# Refining a minibinder against a polymerase beta nucleotidyltransferase domain

The binder covered a mixed surface on its target, a polymerase beta nucleotidyltransferase domain-containing protein. Its first helix lay across methionine and aromatic side chains beside an arginine, while its third passed a cluster of aspartates and reached a leucine and phenylalanine patch. All structures and changes in binding described here were computed, and none was verified experimentally.

Target sequence: MAIDLGGGSSQYLQEELERISGIIIKNCRPEKIILFGSLAGGRAKEYSDLDLVVVMKTDMRFMDRLLFLARLTKPQVGVDFLVYTPEEFRQMMEDGNLFLKEEVVKKGVVLYDSGAAGIHGLA

Starting binder: SFMKKLFDLMERFMKLMMTNQEDSEEEFDDLFDELEEVMEEFDDSSDDDEDSSDDHELFKLAYRQMNKRIKRYKKLIRKHKEEKKQ

Modelled complex:
């Protein structure tokens, strides 16, 4: 992972991020996991939330996706799981969606990519 | 129920966010106002059966994350509009 969080509190956040990501990869077989928000920008604070975009196949409503991943991973820090299906993610990218473009793609860090998605330079 | 209302608000917000930034700030303000109404109803509902404590924690988690998402997206729209005025 290419993110240098620095310090003891950032090591705790990095370990938690790796634990959560591993559980999601094993149990959900996502297409992508992308870290965004303050932690991705290298400005992590001791109480920073983890902000994750997870691209995975699902039939669940948006709130159920959040609660499902929260129950599965049992985070020890604040975590937001923004879950999109591959079709939703593709459509948002094709539409030039403002949030996805400016906060996720431009500033985010790809933590996991199951295939060749054309995103380079990250883990 | 409070959870049903919260789930419906999340669906509306996510669909609005996904369709593009051209949606008006008024619609996001309406969503925020409705979210606060649901929170006030939740706070006013007191002394239910103890088996509802897990629903309370799930509600608080969902409310916190939805509130954060709405605030983040409103800030993004405002920044985008300011850049277009240039």
């Amino acid at each position: 992972m290419a993110i240098d969080l620095g310090g003891g509190s950032s090591q705790y956040l990095q370990e938690e991020l790796e634990r959560i990501s591993g559980i999601i990869i094993k149990n959900c077989r996502p297409e992508k996991i992308i870290l965004f928000g303050s932690l991705a920008g290298g400005r992590a604070k001791e109480y920073s939330d983890l902000d994750l975009v997870v691209v995975m196949k699902t039939d669940m409503r948006f709130m159920d996706r959040l609660l499902f991943l929260a129950r599965l991973t049992k985070p020890q820090v604040g975590v937001d799981f923004l879950v999109y299906t591959p079709e939703e993610f593709r459509q948002m990218m094709e539409d030039g969606n403002l949030f996805l473009k400016e906060e996720v793609v431009k500033k985010g860090v790809v933590l996991y990519d199951s295939g060749a998605a054309g995103i380079h330079g990250l883990a | 129920s409070f959870m049903k209302k919260l789930f419906d608000l999340m669906e509306r917000f996510m669909k609005l966010m996904m369709t593009n930034q051209e949606d008006s700030e008024e619609e996001f303000d309406d969503l925020f106002d409705e979210l606060e109404e649901v929170m006030e109803e939740f706070d006013d509902s007191s002394d239910d059966d103890e088996d509802s404590s897990d629903d309370h924690e799930l509600f608080k988690l969902a409310y916190r994350q939805m509130n954060k998402r709405i605030k983040r997206y409103k800030k993004l729209i405002r920044k985008h509009k300011e850049e277009k005025k240039q």

Residues belong to the binder unless labelled as the target's. Each design was built on the best design so far and compared with it. Because substitutions came in groups, explanations are inferences.

## 1. M18R, Q65E, R72W

In helix 1, M18 lay against target F62, Y84, E88 and M92. In helix 3, Q65 hydrogen-bonded to the target V79 backbone, and R72 touched target F36, F99 and D51. Replacing all three was predicted to be strongly deleterious, and no reliable binding arrangement emerged. Putting charge into a largely nonpolar site, or glutamate beside target D80, may have contributed.

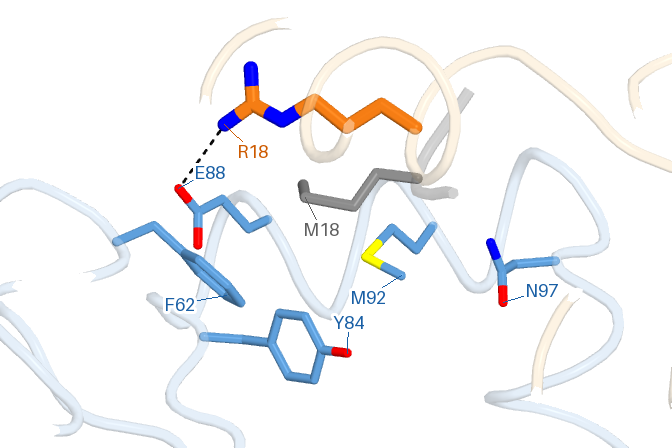
M18R is shown with target F62, Y84, E88, M92 and N97, with the old side chain gray, the new one orange and target residues blue. In every panel, a dashed line is a polar contact in that particular model; only those that persist from model to model count as bonds in the text.

## 2. E11D, M17E, K68R

E11 formed a salt bridge with target R61 and a hydrogen bond to the target F62 backbone. M17 rested on target Y84 and F99, and K68 paired with target D49 and D51. The combination was predicted to be deleterious. The binder shifted, E17 hydrogen-bonded to target Y84, and R68 paired with target D51 and D80. D11 kept its salt bridge but lost the backbone bond, probably because aspartate is shorter.

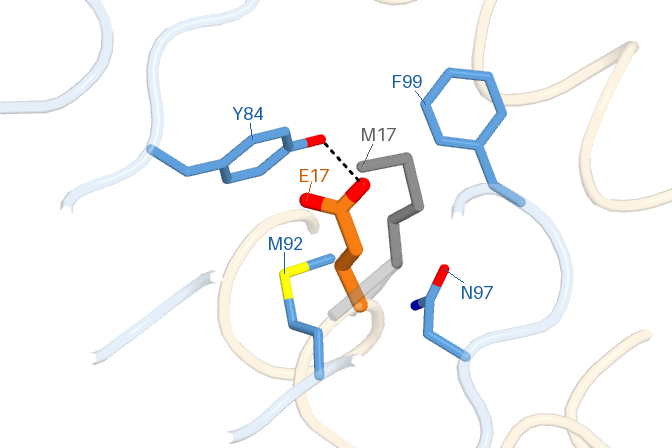
M17E is shown beside target Y84, M92, N97 and F99.

## 3. E11D, N20G, S24A

E11, which gripped target R61 and F62, was shortened again. Loop residue N20 only grazed target N97, and S24 in helix 2 made no lasting contact. A strongly deleterious effect was predicted. D11 again kept only its salt bridge, while M18 came away from target F62 and Y84. Glycine may have loosened the loop, but the contacts did not clearly explain so large a decline.

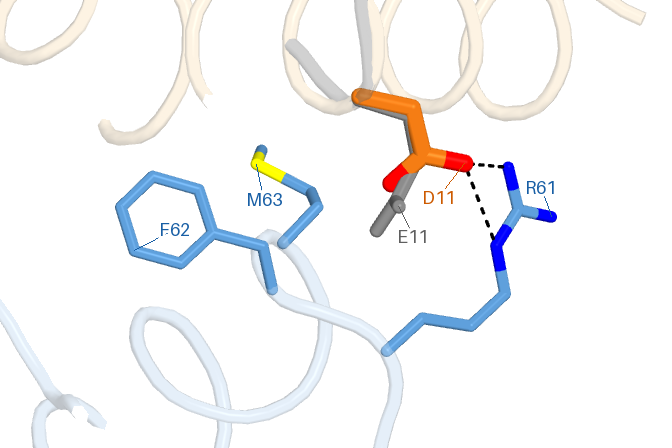
E11D is shown near target R61, F62 and M63.

## 4. M17E, Q65V, K68R

M17 touched target Y84 and F99, Q65 bonded to the target V79 backbone, and K68 bridged target D49 and D51. These substitutions were predicted to be beneficial, and all were carried forward. E17 retained a backbone hydrogen bond to target N97, V65 brushed target L66 and D80, and R68 engaged target D49, D51 and D80 together. Arginine's broad charged tip suits such a cluster. However, M17E and K68R also appeared in design 2, so their value apparently depended on having V65, keeping E11, or both.

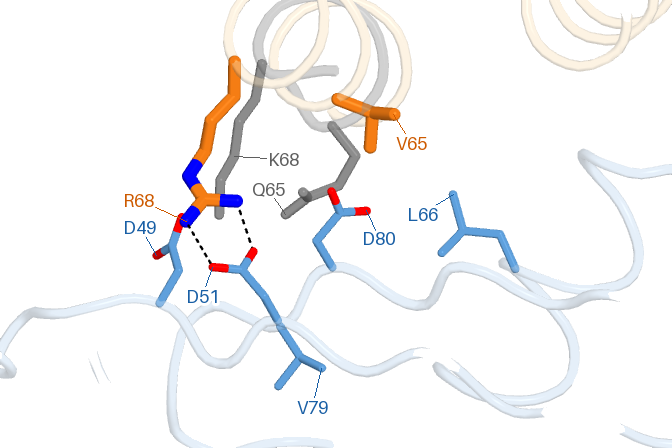
K68R and Q65V are shown with target D49, D51, L66, V79 and D80.

## 5. F7L, V65K, I77L

F7 in helix 1 spread over target M63, D64 and L67. V65 lightly touched target L66 and D80, and I77 skimmed target L98. This design was predicted to be strongly deleterious. L7 reached only target M63, K65 bonded to the target V79 backbone, and L77 changed little. Helix 3 also lost contact with target L66 and L67, suggesting poorer nonpolar packing across that target helix.

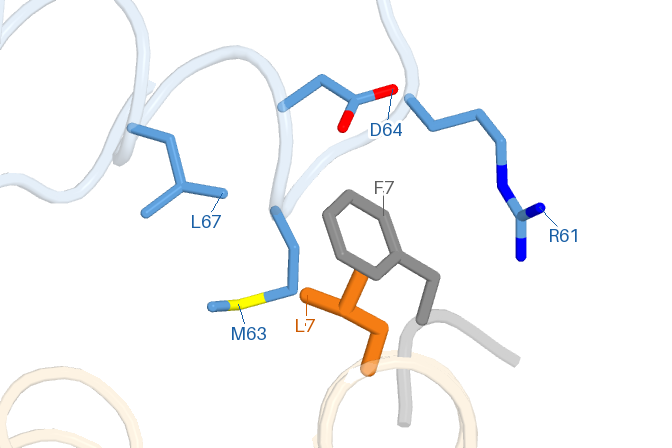
F7L is shown against target R61, M63, D64 and L67.

## 6. D8E, M14Y, L61W, R64K

In helix 1, D8 paired with target R61 and M14 touched target F62. In helix 3, L61 contacted target M63 and L66, while R64 had no regular partner. The prediction was strongly deleterious. E8 kept the salt bridge and K64 remained free. Y14 added target Y84 and R65, and W61 exchanged target M63 for A70. The larger rings may have disturbed the fit, since R68 lost target D80.

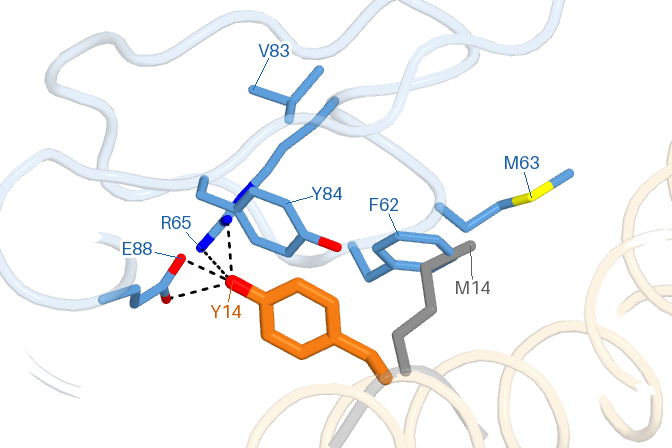
M14Y is shown among target F62, R65, Y84 and E88.

## 7. D8W, N20V, R72S, Y73I

D8 paired with target R61, and N20 skirted target N97, L98 and F99. R72 lay on target F36 and F99 while pairing with target D51 and D80, and Y73 also touched target F99. Together, the replacements were predicted to be strongly deleterious. V20 gained a backbone bond to target L98 and I73 still touched target F99, but W8 and S72 lost their partners. Serine was probably too short to serve arginine's dual packing and charge role.

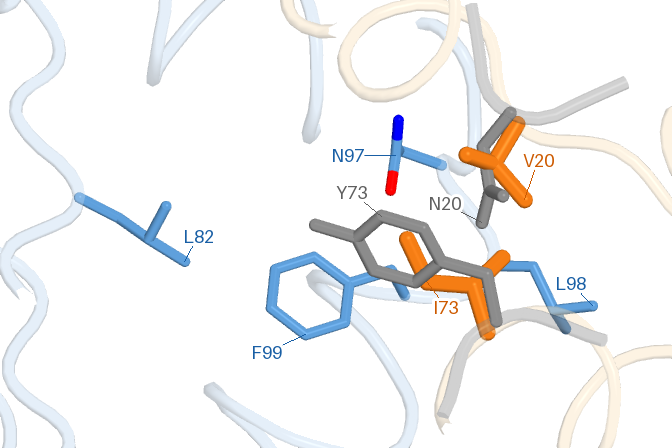
N20V and Y73I are shown near target L82, N97, L98 and F99.

## 8. F7I, R64M, R69Q, R72H

F7 covered target M63, D64 and L67, and R64 was unengaged. R69 contacted target D80, F81 and L82, while R72 spanned target F36, F99, D51 and D80. This set was predicted to be deleterious. The binder moved, leaving I7 on target M63, M64 free, Q69 on target L82 and F99, and H72 on target F99 alone. Losing neighbouring arginines together may have left the target's aspartates poorly compensated.

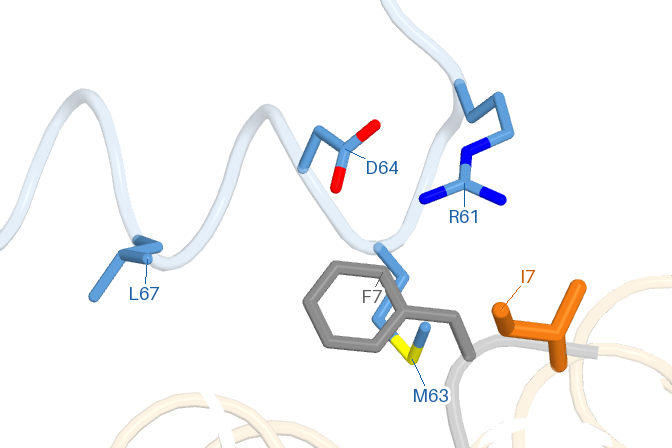
F7I is shown with target R61, M63, D64 and L67.

## 9. E17T, R72F, Y73F

E17 bonded through its backbone to target N97. R72 and Y73 shared target F99, with R72 also reaching target F36, D51 and D80. The changes were predicted to be deleterious. T17 added a hydrogen bond to target Y84, and both phenylalanines touched target F99. F72 preserved contact with target F36 but could not form salt bridges, suggesting that a ring replaced only part of arginine's contribution.

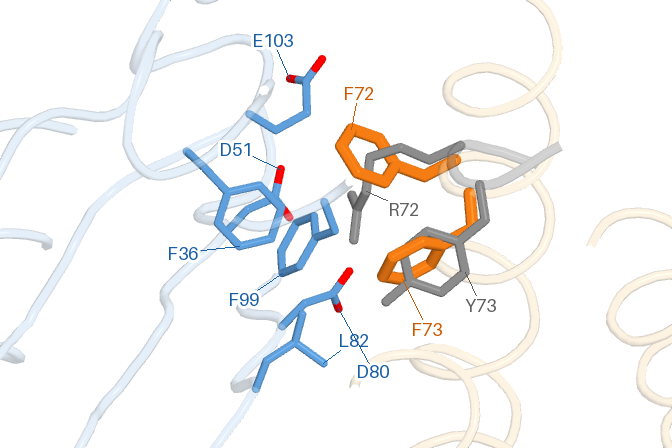
R72F and Y73F are shown with target F36, D51, D80 and F99.

## 10. D8E, V65A, L76R

D8 paired with target R61, V65 grazed target L66 and D80, and L76, late in helix 3, rested on target L98, F99 and E102. The predicted effect was strongly deleterious. E8 lost its partner, and A65 stayed marginal. R76 gained a salt bridge to target E103, but left target F99 and approached the positive target K107. Lost packing and repulsion may have outweighed the new pairing.

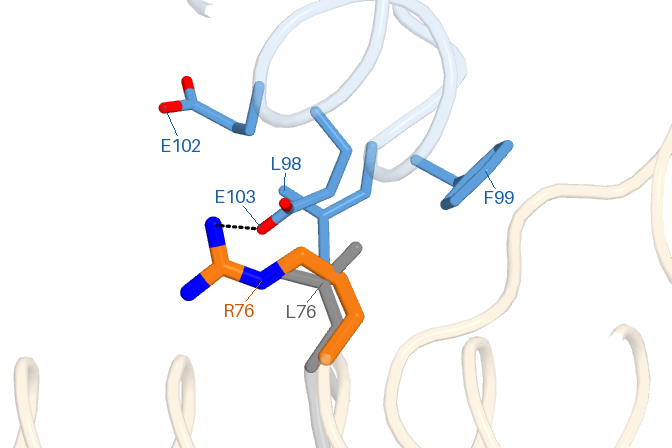
L76R is shown beside target L98, F99, E102 and E103.

## 11. M10F, M14L, L58M, R69Q

In helix 1, M10 touched target M63 and M14 touched target F62. In helix 3, L58 met target L67, while R69 contacted target D80, F81 and L82. This combination was predicted to be beneficial and became the best design so far. F10 covered target F62, M63 and L66, L14 added target Y84, and M58 extended to target R71. Q69 gave up the salt bridge but lay on target L82 and F99. Fuller nonpolar coverage was a plausible cause, and R69Q, also present in design 8, could not be credited alone.

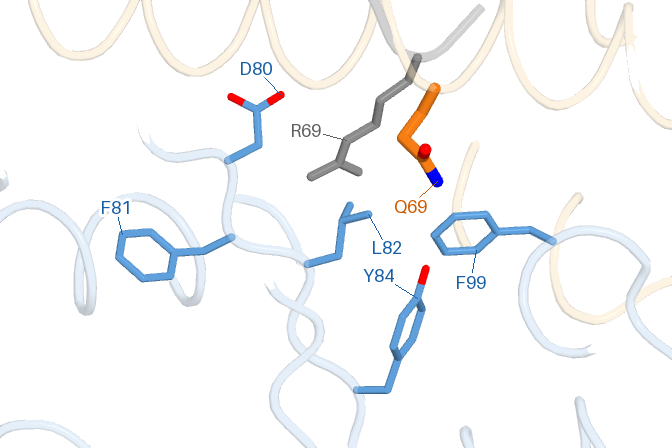
R69Q is shown with target D80, F81, L82, Y84 and F99.

## 12. L6A, E11K, Q69F, Y73N

L6 rested on target M63, and E11 held target R61 and F62. Q69 touched target L82 and F99, while Y73 lay on target F99 and hydrogen-bonded to target N97. Substituting them was predicted to be strongly deleterious. A6 and K11 lost contact, and F69 and N73 retained only target F99. Lysine near target R61 was probably repelled, and F10 also came off target F62 and L66.

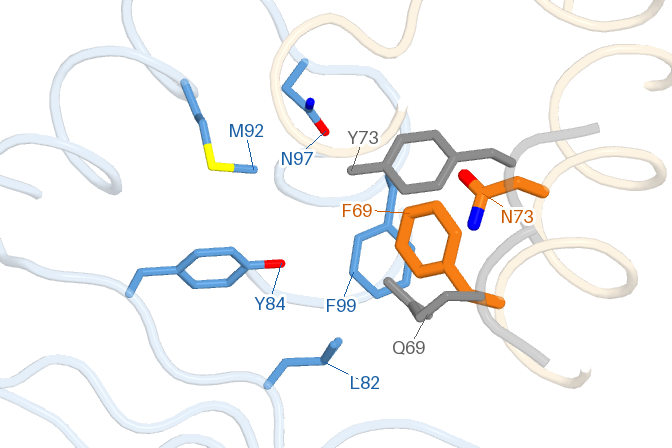
Q69F and Y73N are shown near target L82, N97 and F99.

## 13. L6I, D8N, F10K

Along helix 1, L6 touched target M63, D8 paired with target R61, and F10 covered target F62, M63 and L66. The result was predicted to be strongly deleterious. I6 scarcely reached target M63, uncharged N8 lost its partner, and K10 missed target L66. A charged side chain likely suited this oily patch poorly.

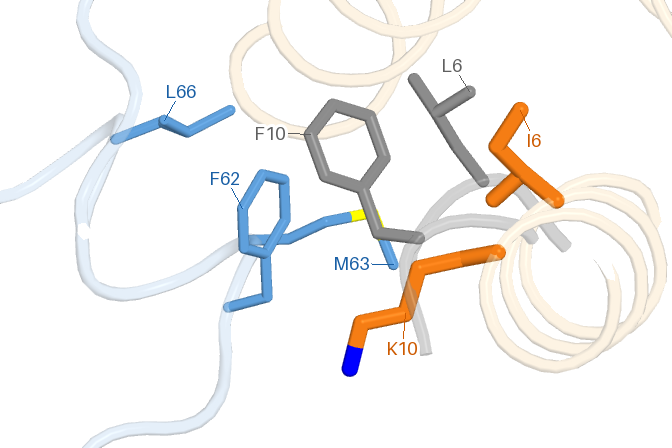
F10K and L6I are shown against target F62, M63 and L66.

## 14. F10L, L14V, Q69A, L76N

F10 and L14 shared target F62, while Q69 and L76 shared target F99. These replacements were predicted to be strongly deleterious, and no dependable complex was obtained. Smaller or more polar side chains presumably weakened packing on both helices at once.

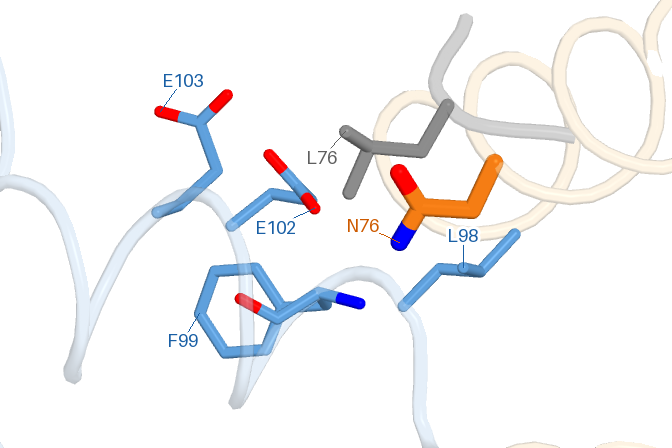
L76N is shown with target L98, F99, E102 and E103.

## 15. F7I, E11L, A62G, R68D

F7 touched target M63 and D64, and E11 held target R61 and F62. In helix 3, A62 met target M63, and R68 bridged target D49, D51 and D80. The group was predicted to be roughly neutral and was not retained. I7 touched target R61 and M63, L11 lost contact, G62 grazed target M63 and L66, and D68 sat near the like-charged target D80. The contacts did not explain this tolerance, which suggested that neither E11 nor R68 was indispensable here.

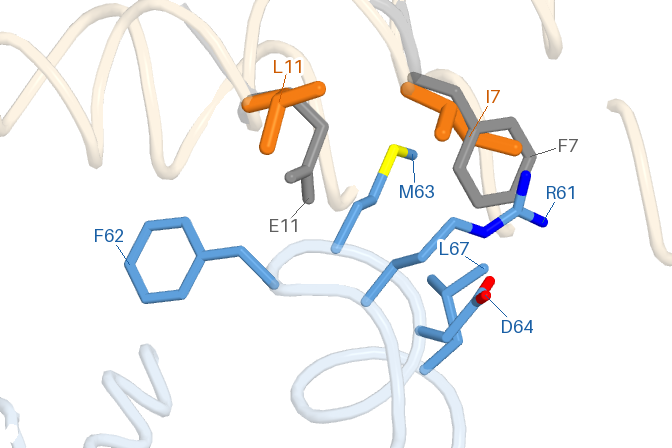
F7I and E11L are shown near target R61, F62, M63 and D64.

## 16. L6Q, E11K, D54N, I77V

L6 contacted target M63, and E11 engaged target R61 and F62. In helix 3, D54 paired with target R71 and I77 brushed target L98. A strongly deleterious change was predicted. Q6 and K11 disengaged, N54 kept a hydrogen bond to target R71, and V77 stayed peripheral. Since design 15 tolerated losing E11's contacts, the added positive charge or lost L6 packing seemed likelier causes.

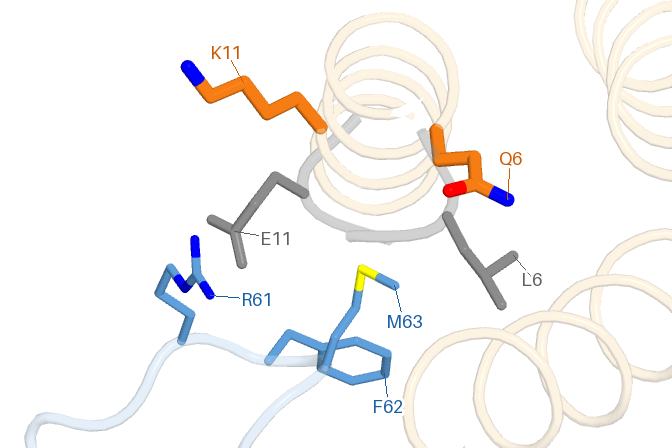
E11K and L6Q are shown beside target R61, F62 and M63.

## 17. L14S, A62V, Y73E

L14 lay on target F62 and Y84, A62 on target M63, and Y73 on target N97 and F99. This design was predicted to be deleterious. V62 added target L66, but S14 lost target Y84 and E73 lost target N97. Small, polar serine probably covered the target's aromatic rings less well than leucine.

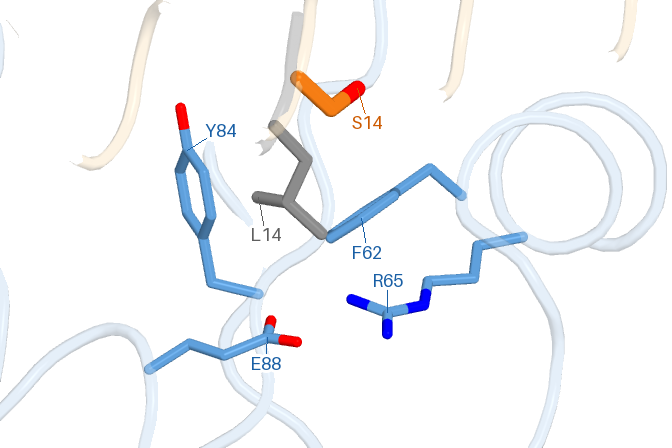
L14S is shown with target F62, R65, Y84 and E88.

## The best design and what the predictions favor

Design 11 was the overall best, carrying M10F, M14L, M17E, L58M, Q65V, K68R and R69Q. It was predicted to bind far better than the start, with a confidently modelled interface.

Final binder: SFMKKLFDLFERFLKLEMTNQEDSEEEFDDLFDELEEVMEEFDDSSDDDEDSSDDHEMFKLAYRVMNRQIKRYKKLIRKHKEEKKQ

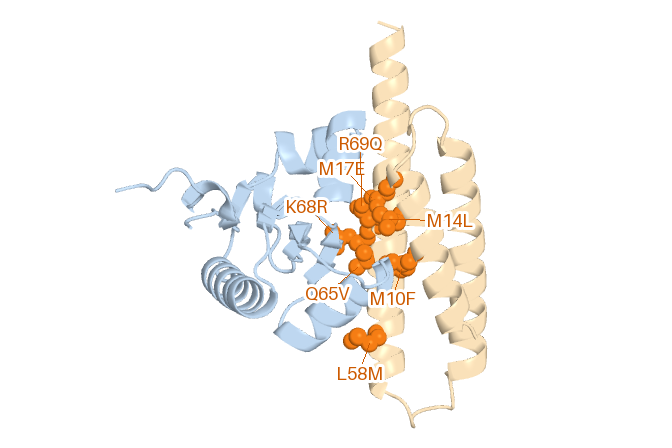
The whole final complex is shown with the target pale blue, the binder pale orange and side chains differing from the start as orange spheres.

The predictions favored well-fitted nonpolar side chains on helix 1: L6, F10 and L14 over target F62, M63, L66 and Y84. On helix 3, they favored M58 near target L67 and R71, with Q69, R72, Y73 and L76 around target F99. Every design replacing L6, D8, R72, Y73 or L76 fared worse, although none isolated a single substitution.

Complementary charge fitted the surrounding surface, with D8 and E11 facing target R61 and R68 facing the target's aspartates, though E11 and R68 were replaceable in one combination. The predictions argued against lysine at positions 10 and 11, arginine at 76, and shrinking several packing residues together. Overall, they favored close nonpolar coverage around target F62 and F99, which an extra hydrogen bond or salt bridge did not reliably replace.